# Designing a minibinder against BarA

The target is the Legionella signal transduction histidine-protein kinase BarA, possibly a single domain of it.

Target sequence: MSTAKKNILILIVEDNTIAARTAKFIFEMLGCQVEIIENGDNAVDMAKINHYDAICMDIGLPTISGIQACSMIREYEAKNNLHSVPIIAVTGNCSPHEIEEYIAVGMQEVIAKPLTKEKAEHLLSFCRE

Starting binder: QRRRRSDSRLERQFRELVRILRRARRRLRRARRSGDAPAASSAERQVETLERAIAEYEEEQQQ

Modelled complex:
């Protein structure tokens, strides 16, 4: 078809308002469309009904953890023969063992807070194709 | 290179972040005057996050 341009759509899962708004600003500065969800359960629901190019997931969400949300999304994708959306963990501190756990559950990469323009550009490298 | 104008929506969002930063700086000053160390630490972190995002936008506009 004649769609010449792709608009990258990012889901930010973050319950801290200032962190979410600054992350949204950074991705929009890079040309992305951005949606913010504060709740892990709602993030899973949104991932099922929309085609996000990547999900930026805060691990420390209050109701279900980002790990649990990622696991549920991966199970949904496998059951429906869908491609795995890049899910990037964003966290303040984590040990090498925690990083291994995040990768094992299906996260693409772990990024330490704060989310900078450089880190966001790196995240976008996973969105090709 | 174009150091040119990004879209006007992004410029409005930038100005909104600047307003949020000004409010965070006021909260920091109040917390310091009252000796509320936890509030001051929280506000300082918010100020640093906002200042970094704003600086990155300004650098982008100069390219």
């Amino acid at each position: 078809m004649s769609t010449a341009k792709k608009n990258i759509l990012i889901l930010i899962v973050e319950d801290n308002t200032i962190a979410a708004r600054t992350a949204k600003f950074i991705f929009e500065m890079l040309g992305c469309q951005v949606e913010i969800i504060e709740n892990g359960d709602n993030a899973v629901d949104m991932a099922k009904i929309n085609h996000y190019d990547a999900i930026c997931m805060d691990i420390g969400l209050p109701t279900i953890s980002g790990i649990q949300a990622c696991s549920m999304i991966r199970e949904y994708e496998a059951k429906n023969n869908l491609h795995s959306v890049p899910i990037i963990a964003v966290t303040g501190n984590c040990s090498p063992h925690e990083i291994e756990e995040y990768i094992a559950v299906g996260m693409q990469e772990v990024i330490a807070k704060p989310l900078t323009k450089e880190k966001a550009e790196h995240l976008l490298s996973f969105c090709r194709e | 290179q174009r150091r040119r104008r990004s879209d006007s929506r992004l410029e409005r969002q930038f100005r909104e972040l600047v307003r949020i930063l000004r409010r965070a700086r006021r909260r920091l000053r109040r917390a310091r005057r009252s000796g509320d160390a936890p509030a001051a630490s929280s506000a300082e972190r918010q100020v640093e996050t906002l200042e970094r995002a704003i600086a990155e936008y300004e650098e982008e506009q100069q390219q």

Every structure and binding outcome here is a prediction from modelled complexes, not a measurement.

## Along the binder's two helices

Q: Are L50V and E56G, both in binder helix 2, predicted to compromise binding relative to the starting design?

A: Yes, they compromise it. Neither design settles into a reliable pose, so contacts cannot explain why. Valine and glycine both favor helices less than the residues they replace, which may contribute.

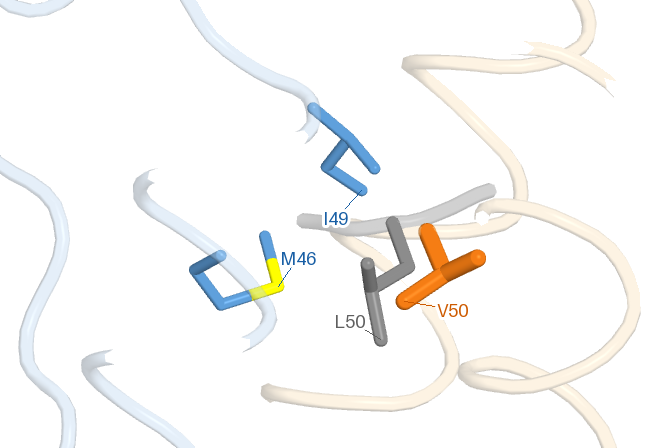
L50V near target M46 and I49, with the old binder overlaid on the new pose (old side chain gray, new orange, target residues blue). The close-ups each come from a single predicted structure, whose polar contacts are dashed; the text goes by what most predictions agree on, which may be fewer bonds.

Q: Does L10H, in helix 1, improve predicted binding?

A: No, it makes binding worse. A hydrophobic side chain becomes more polar, but the pose remains too uncertain to name a lost contact.

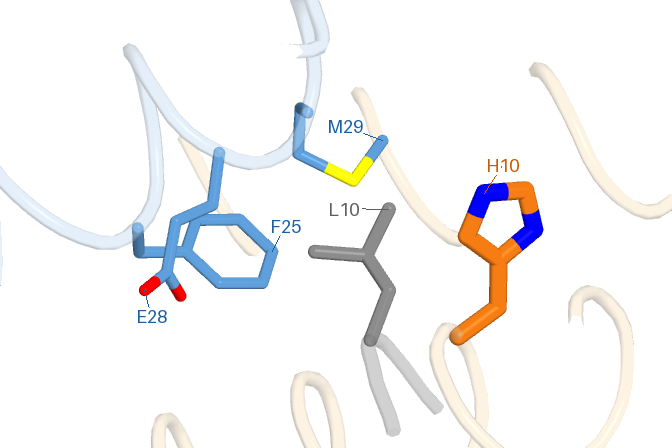
L10H with target F25, E28 and M29.

Q: Were helix 2 to carry A53K and E56D, how would the binder fare?

A: Likely worse than the running best, still the starting design. Adding a long cation and shortening an acid yields no dependable docking to interpret.

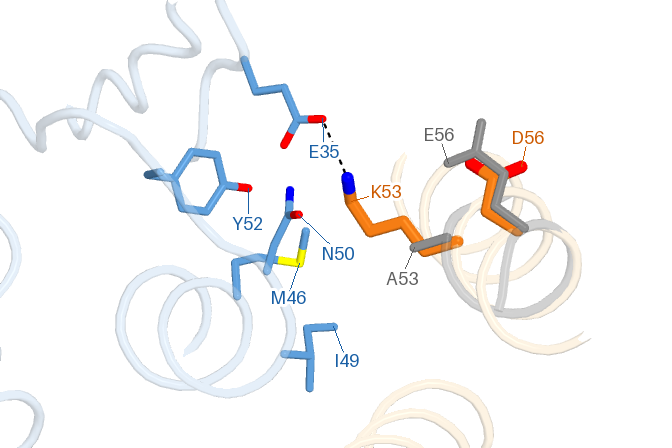
A53K and E56D near target E35, M46, I49, N50 and Y52, with the old binder overlaid on the new pose.

Q: Is E56R alone expected to compromise binding?

A: Yes, it is. Reversing this charge leaves the binder's placement unresolved, and the cause unclear.

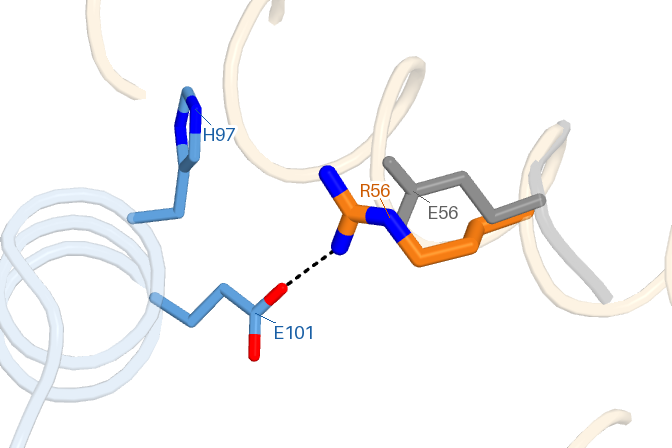
E56R near target H97 and E101, with the old binder overlaid on the new pose.

Q: Do R52Q and A53Y, neighbors in helix 2, improve modelled binding?

A: No, they make it worse. One removes a charge and the other adds a ring, with no trustworthy pose to show what either does.

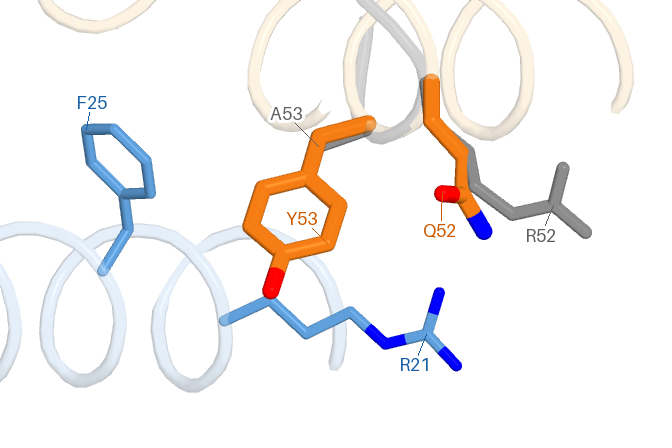
R52Q and A53Y near target R21 and F25, with the old binder overlaid on the new pose.

Q: How would a variant with Q46M and Y57F in helix 2 fare?

A: Likely worse than the running best. Both mutations increase hydrophobicity, yet no clear interface emerges. The starting design stays.

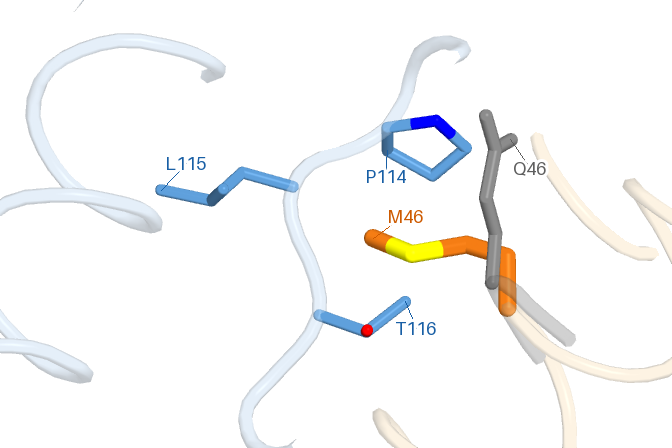
Q46M near target P114, L115 and T116, with the old binder overlaid on the new pose.

## The far end of helix 2

Q: Does E60W compromise predicted binding?

A: No, it's an improvement, and becomes the running best. The binder now adopts a well-defined pose, with W60 resting against target M29. A broad ring suits methionine's flexible, nonpolar side chain and plausibly anchors this end of the helix.

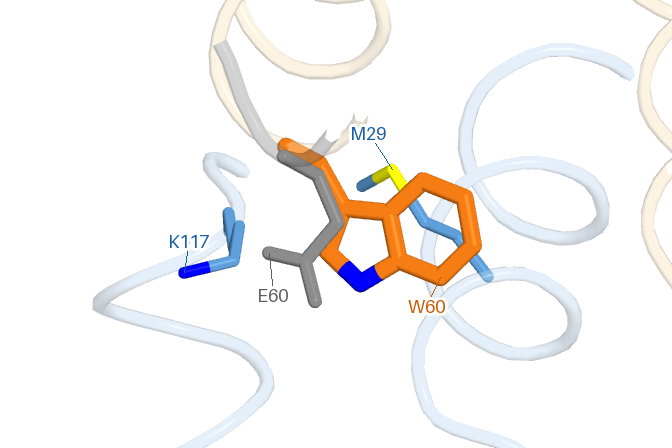
E60W with target M29 and K117.

Q: Do T49D and W60D together improve modelled binding?

A: No, they're roughly neutral. D60 exchanges the M29 contact for a salt bridge to target K117. D49 only grazes target T22, where threonine sat closely, and P114; binder L50 and A53 also lose T22. The salt bridge may offset the lost packing. The running best keeps T49 and W60.

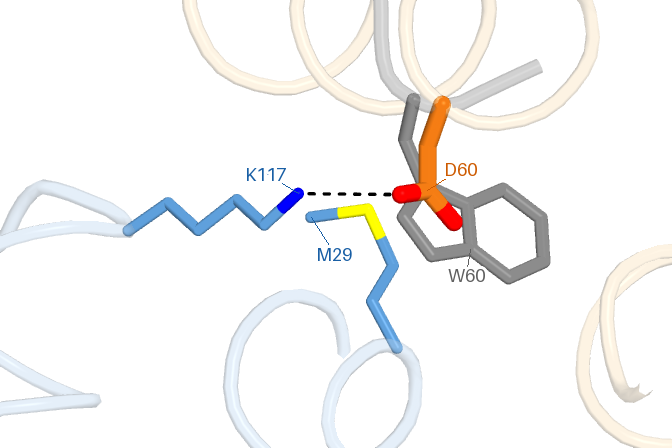
W60D with target M29 and K117.

## The middle of the binding face

Q: Were the binder to carry L17S in helix 1 and A53I in helix 2, how would it fare?

A: Likely worse than the running best. Binder L17 lay against target F25, and A53 against T22 and I26; now the pose becomes uncertain again. Serine may offer too little nonpolar surface, or isoleucine may crowd a tight spot. Both mutations are dropped.

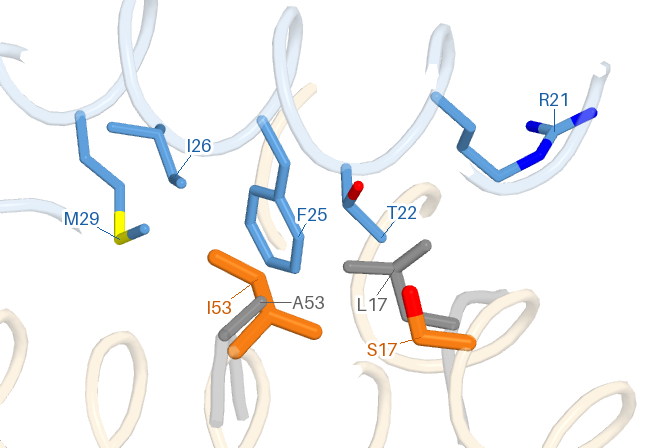
L17S and A53I with target R21, T22, F25, I26 and M29.

Q: Is L17F predicted to compromise binding?

A: No, it's a large improvement, and is carried forward. Where leucine reached only target F25, phenylalanine spans R21, T22 and F25, suggesting that a wide, flat ring fills this patch better.

Elsewhere, binder W60 gains a hydrogen bond to the target's M29 backbone. Binder F14, L50 and A53 lose touch with target F25, T22 and I26, respectively, so some contacts can be given up in a better design.

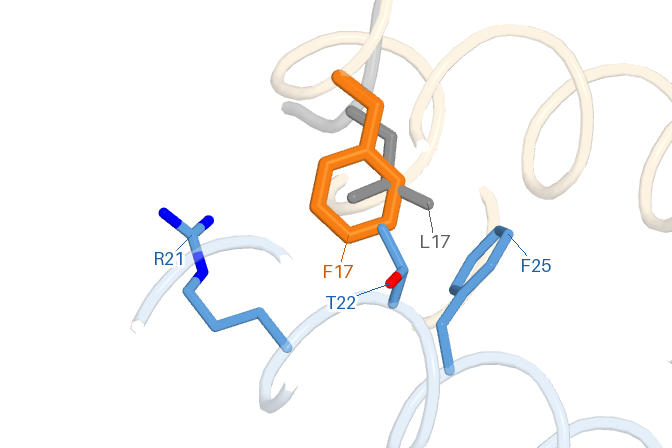
L17F with target R21, T22 and F25.

## Around target E28, M29 and K117

Q: Do E56L and W60D improve expected binding?

A: No, they make it worse. Binder E56 lay along target K117 and hydrogen-bonded to its backbone, though uncomfortably near the like charge of E118. L56 meets I26, M29 and K117 but cannot make that bond.

D60 still touches M29, without tryptophan's backbone bond or the salt bridge seen earlier, and binder R52 leaves target T116. The lost hydrogen bonds may matter, but neither mutation can be singled out, and neither is kept.

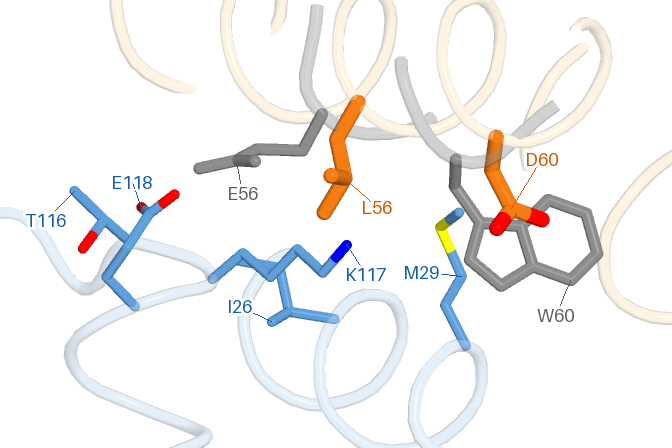
E56L and W60D with target I26, M29, T116, K117 and E118.

Q: How would the binder fare with W60L alone?

A: Likely far worse than the running best. Leucine still contacts target M29, but is smaller and has no ring NH to donate to the backbone. Hydrophobicity alone seems insufficient here, so W60 stays.

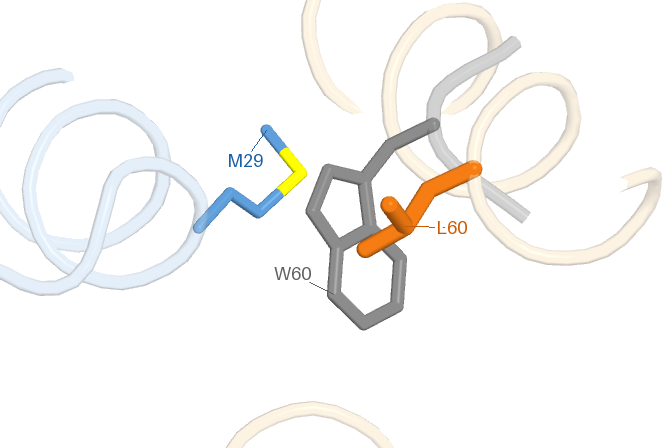
W60L with target M29.

Q: Do R9Y and L10F, early in helix 1, compromise predicted binding?

A: No, they improve it, and both join the running best. Binder R9 formed a salt bridge with target E28; Y9 instead hydrogen-bonds to it and leans against it. F10 retains leucine's contacts with target F25 and M29 and adds E28, while binder E48 reaches target P114. Broader aromatic coverage may explain the gain, though the mutations' shares are unknown.

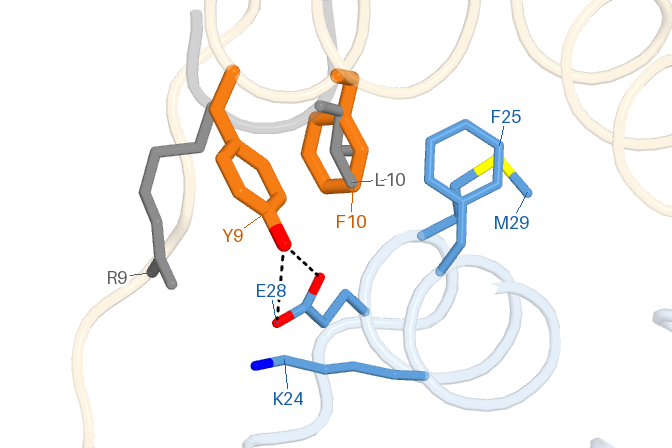
R9Y and L10F with target K24, F25, E28 and M29.

Q: Does E56Y improve modelled binding?

A: No, it's roughly neutral. Tyrosine gives up target T116 and the K117 backbone bond, but covers I26, M29, L30 and K117, while binder A53 regains I26. The added packing may just repay the lost bond. The running best retains E56.

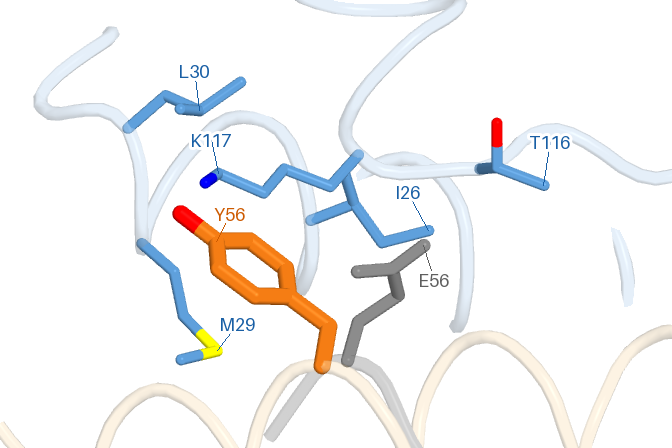
E56Y with target I26, M29, L30, T116 and K117.

## Around target I18 and P114

Q: Were the binder to carry E16Y in helix 1 and L50V in helix 2, how would it fare?

A: Likely worse than the running best. Binder E16 only skimmed target R21, whereas Y16 lies against I18 and R21. However, L50 sat snugly on I18, and the shorter V50 merely brushes I18 and T22. Looser packing there, or the loss of an acid near R21, could outweigh the new ring. Neither mutation is kept.

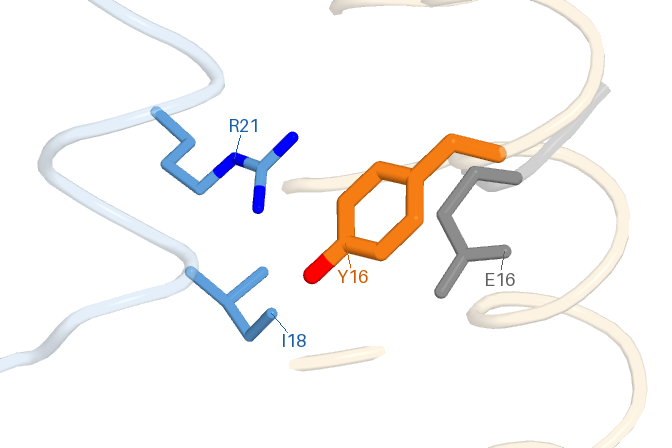
E16Y with target I18 and R21.

Q: Are Q46N and E48I, in helix 2, expected to compromise binding?

A: No, they're an improvement, and both are kept. N46 preserves glutamine's contact with target I18 and adds a hydrogen bond to target N16, which the shorter amide may meet at a better distance. I48 touches target P114 as glutamate did, but offers its nonpolar ring an uncharged partner. Either mutation, or both, could be responsible.

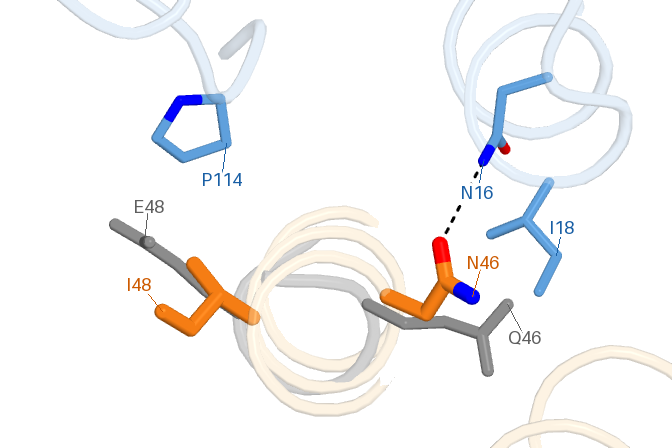
Q46N and E48I with target N16, I18 and P114.

## The assembled interface

The best design overall carries R9Y, L10F, L17F, Q46N, E48I and E60W. It has a well-defined modelled interface and is predicted to bind far better than the starting design.

Final binder: QRRRRSDSYFERQFREFVRILRRARRRLRRARRSGDAPAASSAERNVITLERAIAEYEEWQQQ

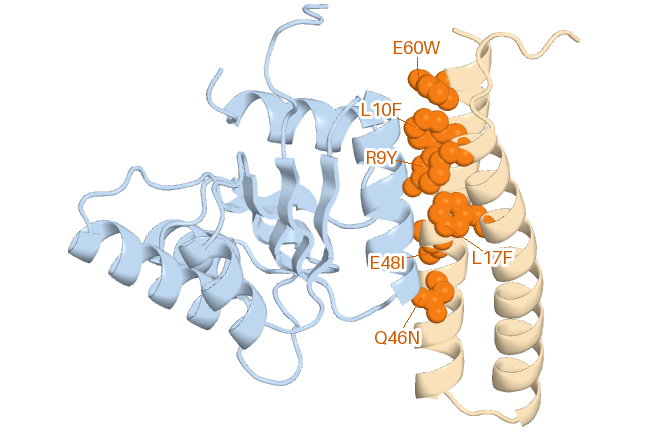
The final complex, with the target pale blue, the binder pale orange and the side chains changed from the start as orange spheres.

## What BarA wants from a binder

The predictions favor aromatic side chains along the target helix bearing R21, T22, F25 and M29. Single mutations make the clearest case for binder F17, over R21, T22 and F25, and for W60 on M29, although W60's backbone hydrogen bond is absent from the final model. Y9 and F10, supported as a pair, cover the area around target E28. Binder Q13 hydrogen-bonds to R21, and Y57 adds cover over F25 and M29.

Beside the target's loops, the models favor the combination of a short amide at binder position 46, facing N16, and a hydrophobe at 48, facing P114. Binder R52 lies across P114 and T116. Position 56 accepts either glutamate, bonding to the K117 backbone, or tyrosine, packing more widely. Binder I20 and L50 cover target I18, while the compact T49 and A53 fit against T22.

Above all, the predictions argue against leucine at position 60. They also disfavor L17S with A53I, E56L with W60D, and E16Y with L50V, though these pairs are informative only as pairs.